# A nanobody against dihydroneopterin aldolase

A histidine on a short helix marks this site on an alphaproteobacterial dihydroneopterin aldolase, offering a ring for both packing and hydrogen bonding. Nearby lie a strand, loops and a second helix. All structures and binding effects described here are computed predictions, not measurements.

Target: MIRKQRSIAVENLVVSASIGIYPHEHEAPQRVRLSFDAEVALPDSLSDDFSNVLSYEVFVNTARAMMLEGHFNLLETLVDELADRVFSDTRMISLRVKGEKLDVFEDAESASVTVTLSREP

Starting nanobody: DVQLQESGGGLVQAGGSLRLSCAASGSTDSILWYGWWRQAPGKEREFVARILKSGDTYLADSVKGRFTISIDSAENTLALQMNRLKPEDTAVYYCFAADTDLYWGQGTQVTVSS

Structure prediction before any mutation:
């Protein structure tokens, strides 16, 4: 018997965000890098029909729309809210979202928060 | 691919008011931020105010309570209402917009006489 698991992902999506608690963080946007990885339910039948599959476009569309909604004080809040919105589709069995601030430290590539969500059986 | 054009600058007496406008054109759908910076003679450019597409505003401490920033999203027109003006508000005022890039207007002169 062959068992199949399917994941969809978007890696290293860079968006411009209004984020941070310090005064200078209100004066200019910052680069935030987002990565999504989700395990998705398999459809009951084989079909070359996009209506039967969850599109990884949901990650990008949700992220871009959310960045336009306002200022986030904490990266944790941004990543938590983004994960909660994306995970509302029940075809998604588990989800990992990583958010990175790219401009925090001159000598580090990023500072990051990662959230993992899964459904209980 | 965003163009910004300021207007409304001029000479005003201390204590007076002035309203600056900035018309934005081009690819504005992705713009997160609109705002104003200013540059006084011999000084570096200084943040004044910004407004997010959502309407969320932030003003520099030096202008809080005196300046108000607003945007008409339908007209893509940014405004800065400046009340109780002081001589130290004298500067060239630049409109700016931002997505992943920054876009600047040419600037408009505001002169506040004592």
């Amino acid at each position: 018997m062959i068992r199949k698991q399917r994941s969809i992902a978007v890696e290293n999506l860079v968006v411009s965000a209004s984020i941070g608690i310090y005064p200078h963080e209100h004066e200019a946007p910052q680069r935030v890098r987002l990565s999504f990885d989700a395990e998705v339910a398999l459809p009951d039948s084989l079909s070359d029909d996009f209506s039967n599959v969850l599109s990884y476009e949901v990650f990008v569309n949700t992220a871009r729309a959310m960045m336009l909604e306002g200022h986030f004080n904490l990266l944790e809040t941004l990543v938590d809210e983004l994960a909660d919105r994306v995970f509302s589709d029940t075809r998604m069995i588990s989800l990992r979202v990583k958010g990175e601030k790219l401009d925090v430290f001159e000598d580090a590539e990023s500072a990051s928060v990662t959230v993992t969500l899964s459904r209980e059986p | 691919d965003v163009q910004l054009q300021e207007s409304g600058g001029g000479l005003v007496q201390a204590g007076g008011s002035l309203r600056l406008s900035c018309a934005a054109s081009g690819s504005t759908d992705s713009i997160l931020w609109y705002g104003w910076w200013r540059q006084a003679p011999g000084k570096e450019r200084e943040f004044v105010a910004r407004i997010l597409k959502s309407g969320d505003t932030y003003l520099a401490d030096s202008v809080k309570g005196r300046f108000t920033i607003s945007i008409d999203s339908a007209e893509n027109t940014l405004a800065l209402q400046m009340n109780r003006l002081k001589p130290e508000d004298t500067a060239v005022y630049y409109c700016f917009a931002a997505d992943t890039d920054l876009y600047w207007g040419q600037g408009t002169q505001v002169t506040v006489s004592s």

Numbering runs sequentially along each chain, without an antibody scheme. Swaps are always in the nanobody, and each round is compared with the reference, the best design so far.

## Round 1

In CDR2, Arg50 goes to His and Tyr58 to Lys. The arginine hydrogen-bonds to the side chain and backbone of target His26, and the tyrosine packs against that same histidine. The variant ranks far worse, with no reliable pose. Histidine probably lacks arginine's reach, and lysine offers no ring for packing.

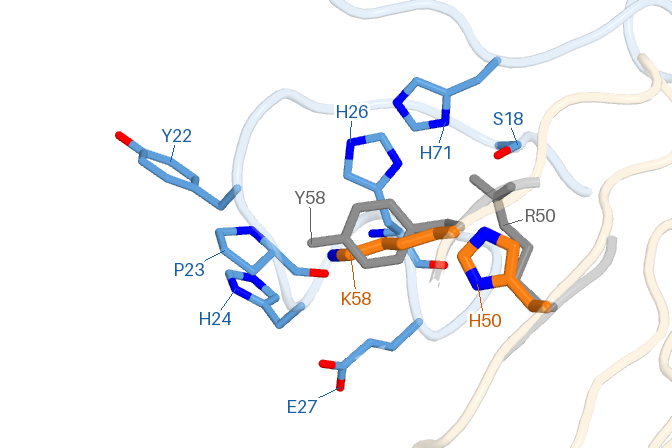
Arg50 to His and Tyr58 to Lys, overlaid on the reference pose near target His26, with old side chains gray, new ones orange and target residues blue. Throughout, dashed lines are the polar contacts of just the one model drawn; a bond that most other predictions lack is treated as absent in the text.

## Round 2

Asp56 in CDR2, which grazes target His71, becomes Ser, while Ala98 in CDR3, resting on target Pro29, becomes Leu. The result is a large predicted loss. The complex cannot be placed confidently, perhaps because leucine is too bulky beside the proline.

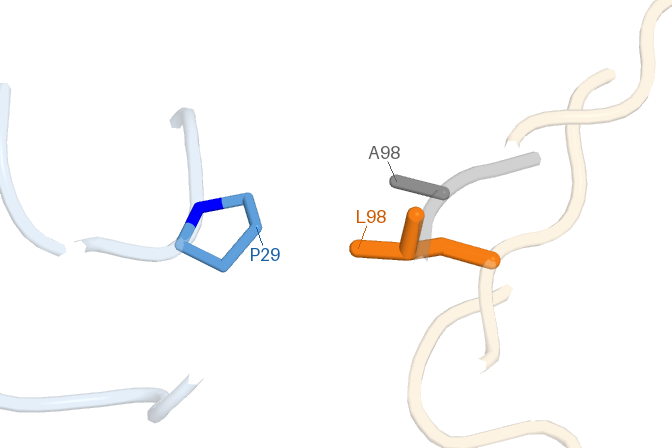
Ala98 to Leu beside target Pro29.

## Round 3

CDR1 takes Ser30 to Leu, Leu32 to Val and Trp33 to Met. The serine skims target Leu68, the leucine contacts target Ala17, Ser18 and Leu68, and the tryptophan covers target Ser18 and His26 through Pro29. Together the swaps are predicted to boost binding, and this becomes the reference.

Leu30 now packs on target Arg64, Val32 on Ser16, and Met33 on Ala28 and Pro29. Smaller side chains may let the loop settle while leucine finds the arginine's aliphatic stem, though no swap can be credited alone.

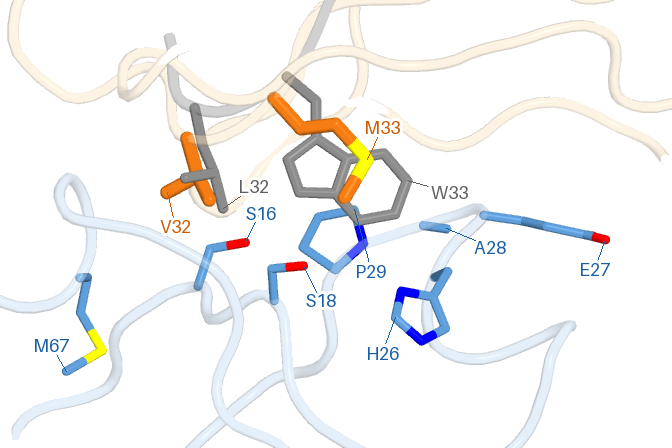
Trp33 to Met and Leu32 to Val, with target Ser16, Ser18, Ala28 and Pro29.

## Round 4

Met33 to Glu alters the contact with target Ala28 and Pro29, and Leu52 to His alters the CDR2 residue lying against target Ser18, Gly70 and His71. Predicted binding drops sharply, and no dependable pose emerges. Burying a carboxylate against alanine and proline would plausibly be costly.

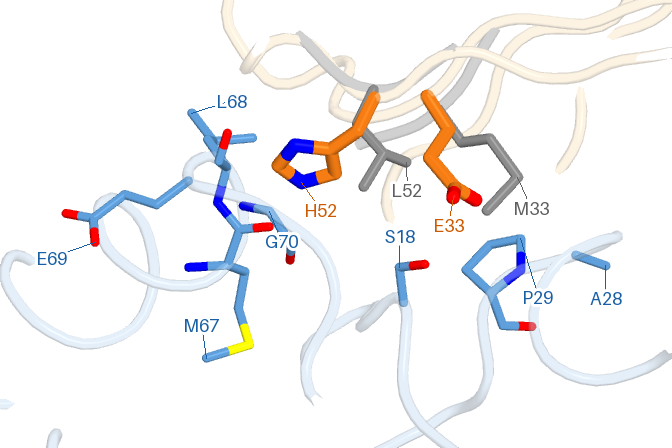
Met33 to Glu and Leu52 to His, overlaid on the reference pose near target Ser18, Ala28, Pro29 and Gly70.

## Round 5

Here the swaps are Val32 to Ile, Arg50 to Tyr and Asp99 to Gln. Val32 packs on target Ser16, Asp99 hydrogen-bonds to that serine through its backbone, and Arg50 holds target His26. This combination ranks far worse. With the pose uncertain, the likeliest suspect is the missing arginine, whose hydrogen bonds tyrosine would struggle to reproduce.

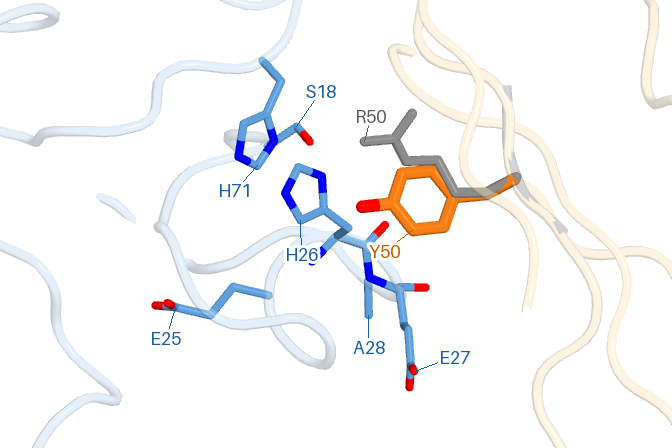
Arg50 to Tyr, overlaid on the reference pose near target His26 and Glu27.

## Round 6

Leu30 goes to Met, Tyr58 to Ile and Thr100 to Ser; the old side chains pack on target Arg64, His26 and Val15, respectively. The predicted loss is large. Met30 still meets the arginine, but Ile58 hardly reaches the histidine and Ser100 only brushes target Val14 and Ser16. Nanobody Ser54 also loses its hydrogen bond to the backbone of target Glu69, suggesting a general loosening.

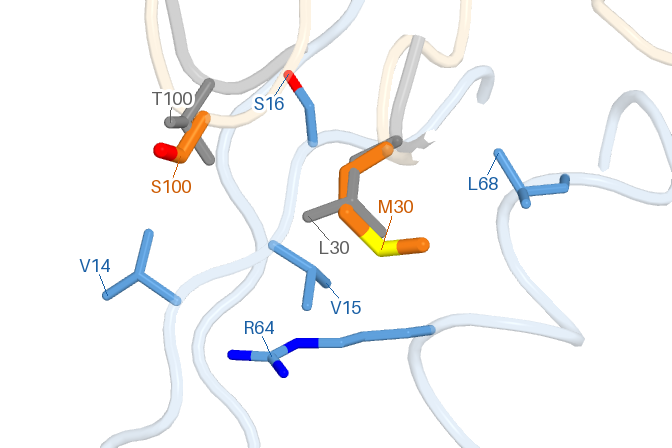
Leu30 to Met and Thr100 to Ser, with target Val14, Val15, Ser16 and Arg64.

## Round 7

Leu30, against target Arg64, becomes Phe, and Tyr58, against target His26, becomes Asn. The pair is predicted to diminish binding. Phe30 keeps its partner, whereas Asn58 merely skims target His26 and Glu27, and the Ser54 hydrogen bond again disappears. Losing the tyrosine ring is a plausible common cause.

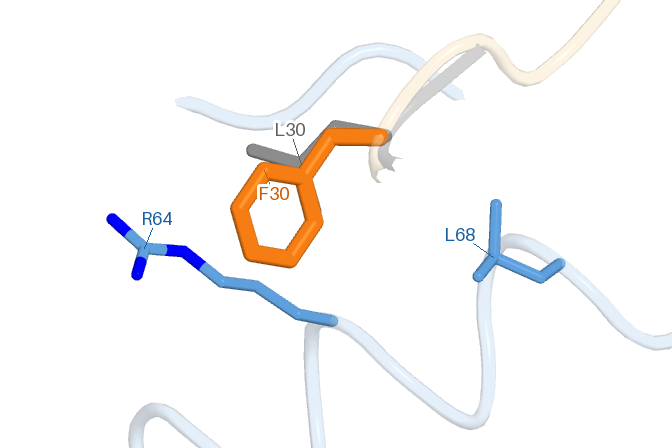
Leu30 to Phe near target Arg64 and Leu68.

## Round 8

Leu52 to Tyr and Tyr58 to Val change the residues covering target Ser18, Gly70 and His71 on one side and His26 on the other. The design ranks far worse and has no trustworthy pose. Tyrosine may crowd the first patch while valine falls short of the second.

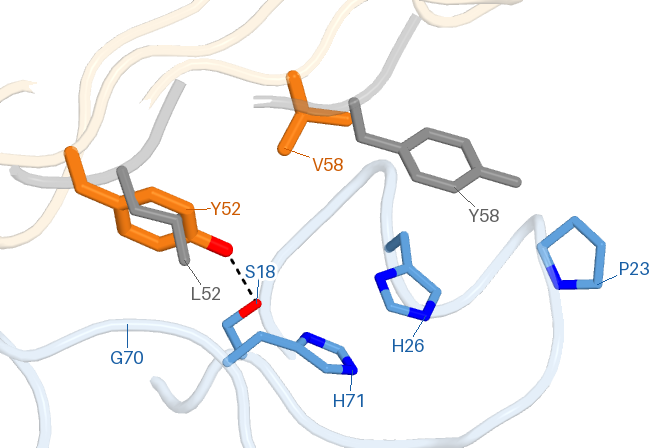
Leu52 to Tyr and Tyr58 to Val, with target Ser18, His26, Gly70 and His71.

## Round 9

Leu30 becomes Val, Arg50 becomes Glu and Asp56 becomes Thr. The originals pack on target Arg64, hydrogen-bond to His26 and graze His71, respectively. A large predicted loss follows, with the binding mode unresolved. Glutamate cannot donate arginine's hydrogen bonds and may be repelled by target Glu27.

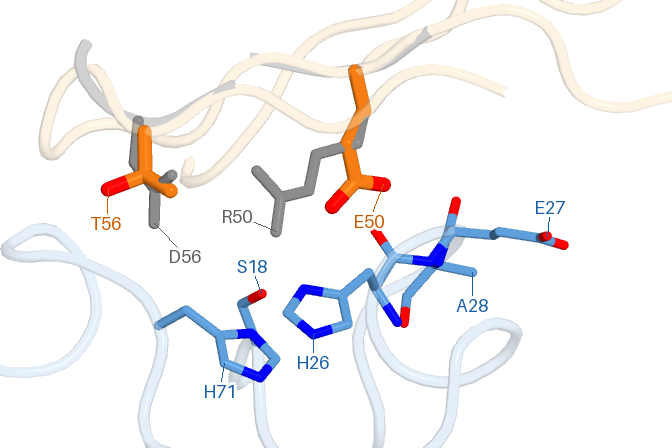
Arg50 to Glu and Asp56 to Thr, overlaid on the reference pose near target His26, Glu27 and His71.

## Round 10

Leu52 to Ser and Asp56 to Gln both face target His71, which the leucine packs against and the aspartate only skims. The swaps are predicted to diminish binding greatly. Gln56 packs on target Gly70 and His71 and hydrogen-bonds to the latter's backbone, and Met33 reaches target Ser18. But Ser52 makes only glancing contact and Thr100 leaves target Val15, so the additions apparently cannot replace the lost packing.

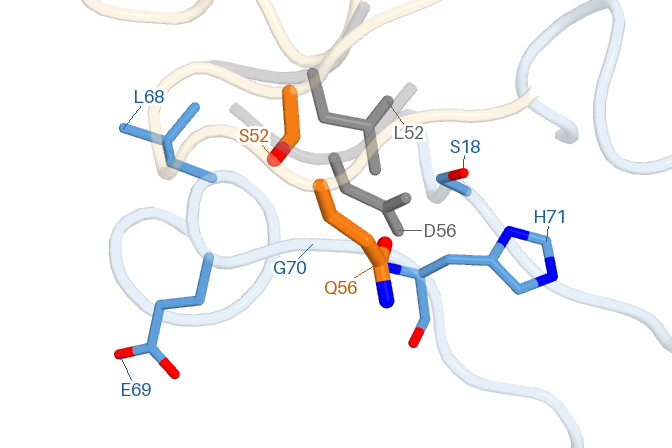
Leu52 to Ser and Asp56 to Gln, with target Ser18, Gly70 and His71.

## Round 11

Asp29 goes to Ser, Leu52 to Gln and Thr100 to Val. Asp29 brushes target Leu68, Leu52 covers target Ser18, Gly70 and His71, and Thr100 sits on target Val15. The variant ranks worse. Ser29 and Val100 keep the old contacts, while Gln52 hydrogen-bonds to the Gly70 and His71 backbone but packs only on Gly70. Polar bonds seem a poor trade for leucine's fit.

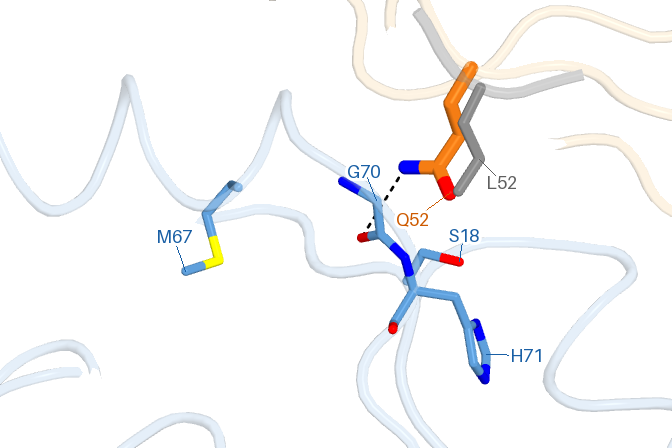
Leu52 to Gln among target Ser18, Gly70 and His71.

## Round 12

Ser54, hydrogen-bonded to the backbone of target Glu69, becomes Asn, and Thr100, on target Val15, becomes Val. This is a predicted gain, and both swaps enter the reference. Asn54 preserves the hydrogen bond and packing, while Val100 covers target Val14 as well as Val15. A methyl in place of a hydroxyl should suit these valines, though the asparagine may contribute too.

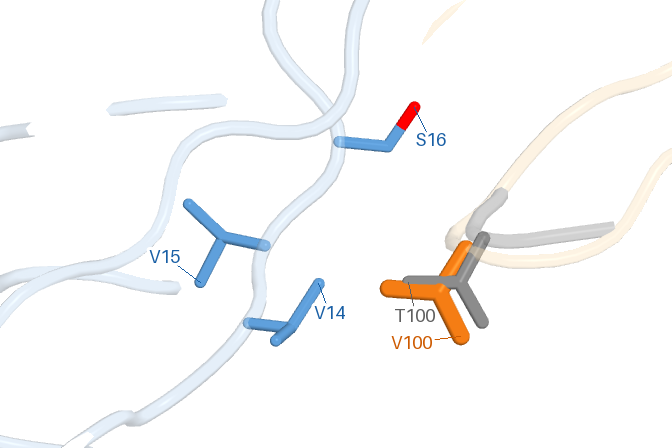
Thr100 to Val against target Val14, Val15 and Ser16.

## Round 13

Arg50 to Asn, Asn54 to Asp and Val100 to Trp alter the contacts with target His26, Glu69 and the valine pair, respectively. The design ranks far worse, without a credible pose. Each swap is suspect: asparagine is short, aspartate brings negative charge toward a glutamate, and tryptophan is bulky.

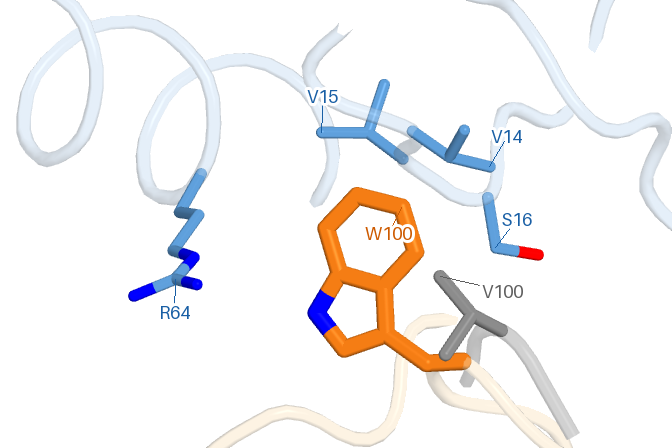
Val100 to Trp, overlaid on the reference pose near target Val14 and Val15.

## Round 14

Leu30 becomes Glu, Ile31 becomes Leu and Tyr58 becomes Met. Leu30 lies on target Arg64, Ile31 grazes Leu68, and Tyr58 in this reference contacts both Pro23 and His26. Predicted binding is much diminished. Glu30 forms a salt bridge with the arginine and Leu31 remains peripheral, while Met58 keeps the histidine but loses the proline. The salt bridge may not repay the lost nonpolar contact.

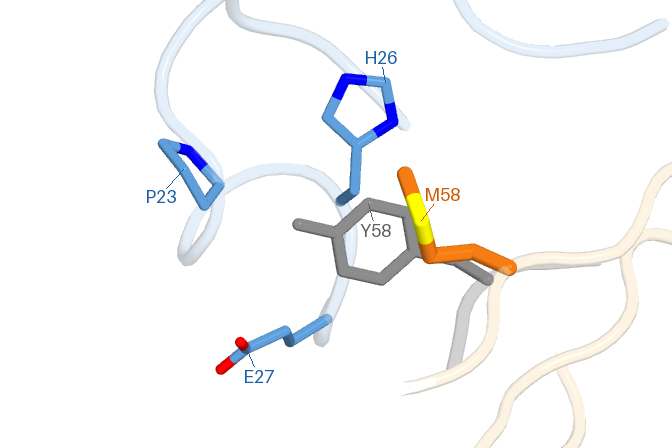
Tyr58 to Met beside target Pro23 and His26.

## Round 15

Leu52 goes to Phe, Asn54 to Tyr and Asp99 to Gly. The old residues engage the target's Ser18, Gly70 and His71 patch, Glu69, and Ser16, respectively. The outcome is a large predicted loss.

Phe52 gives up target His71, Tyr54 trades the Glu69 hydrogen bond for packing on Leu68, and Gly99 retains its backbone bond. Asp56 gains a hold on target Gly70 and His71, but Arg50 stops packing on His26 and Val100 leaves Val15. The larger rings may be displacing the nanobody.

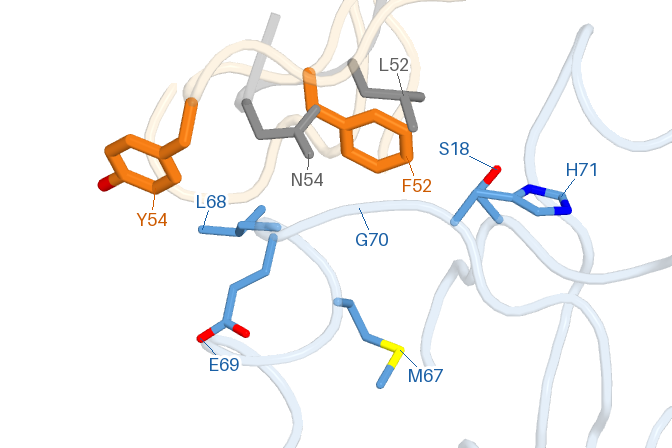
Leu52 to Phe and Asn54 to Tyr, with target Ser18 and Leu68 through His71.

## Round 16

Leu52 to Gly and Val100 to Ala trim the side chains on target Ser18, Gly70 and His71 and on Val14 and Val15. This ranks worse. Gly52 has no persistent contact, and Ala100 just brushes target Ser16. Met33 reaches target Ser18, and Arg50 and Asp56 hydrogen-bond to His71, but packing on Arg64 and arginine's packing on His26 go. The rearrangement seemingly cannot make up for the missing bulk.

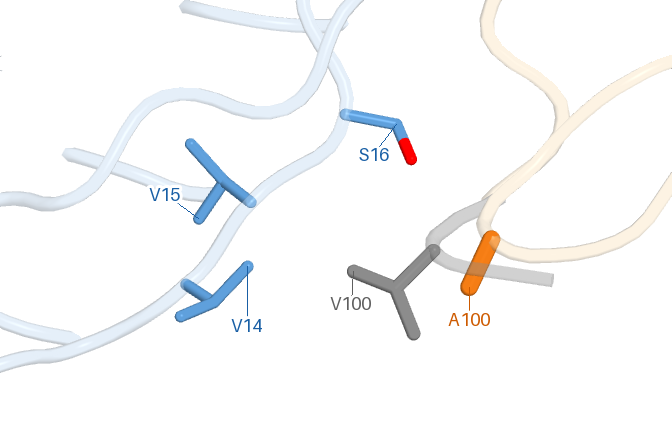
Val100 to Ala near target Val14, Val15 and Ser16.

## Round 17

Lys53, lightly touching target Leu68, becomes Met, and Ala98, on target Pro29, becomes Thr. These swaps are predicted to diminish binding. Both new residues pack on those partners, but Arg50 no longer packs on target His26. As with leucine earlier, extra bulk at position 98 may disturb the fit.

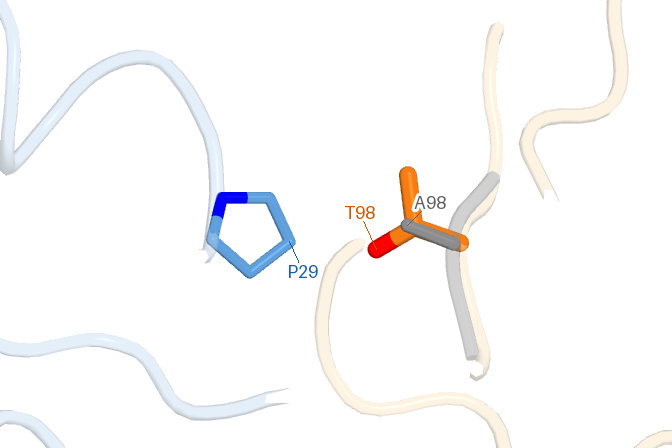
Ala98 to Thr beside target Pro29.

## Round 18

Thr28 goes to Ile in CDR1, Lys53 to Arg in CDR2 and Leu102 to Asn in CDR3. Only the lysine has even a light steady contact, with target Leu68. The variant ranks better and becomes the reference. The new residues stay just as peripheral, although Met33 and framework Trp37 now pack on target Glu27. Their own contacts do not explain the predicted gain.

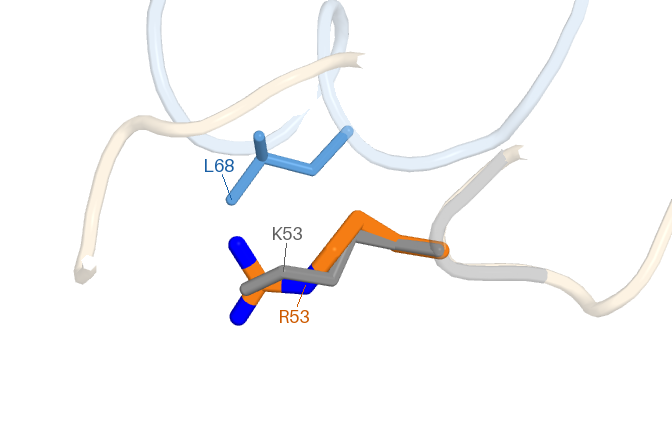
Lys53 to Arg near target Leu68.

## What the target asks of a binder

The best design combines the swaps of rounds 3, 12 and 18. It ranks far better than the start, and its interface is predicted with confidence.

Final nanobody: DVQLQESGGGLVQAGGSLRLSCAASGSIDLIVMYGWWRQAPGKEREFVARILRNGDTYLADSVKGRFTISIDSAENTLALQMNRLKPEDTAVYYCFAADVDNYWGQGTQVTVSS

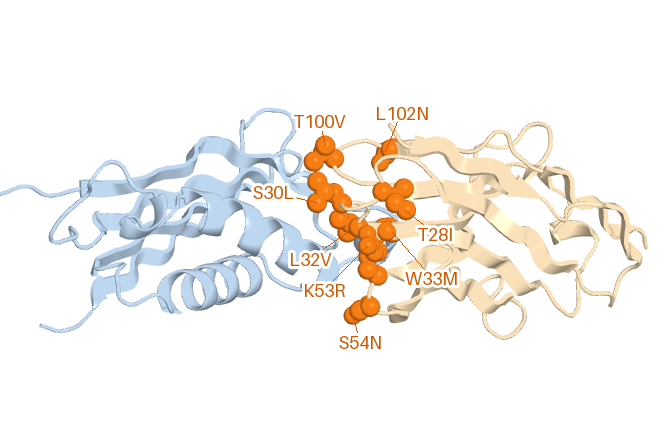
The final complex, with the target pale blue, the nanobody pale orange and side chains that differ from the start as orange spheres.

Since swaps always came in groups, preferences at single positions remain inferences. The predictions favor Arg50 for hydrogen bonding to target His26, an aromatic Tyr58 beside it, and a medium-sized, nonpolar Leu52 against target Ser18, Gly70 and His71. Every variant replacing any of these ranks worse.

Elsewhere they favor modest nonpolar side chains: Leu30 on target Arg64, Val32 on Ser16, Met33 across Glu27 to Pro29, and Val100 on Val14 and Val15. A small Ala98 joins Phe96 at target Pro29, while framework Trp37 and Phe47 meet target Glu27. A small, neutral polar residue at 54 bonds to the target's Glu69 backbone, and the backbone of residue 99 bonds to target Ser16.

They disfavor added bulk at nanobody positions 52 and 98, shrinking 52 or 100, acidic residues at 33 and 50, and giving up close packing for a new hydrogen bond or salt bridge.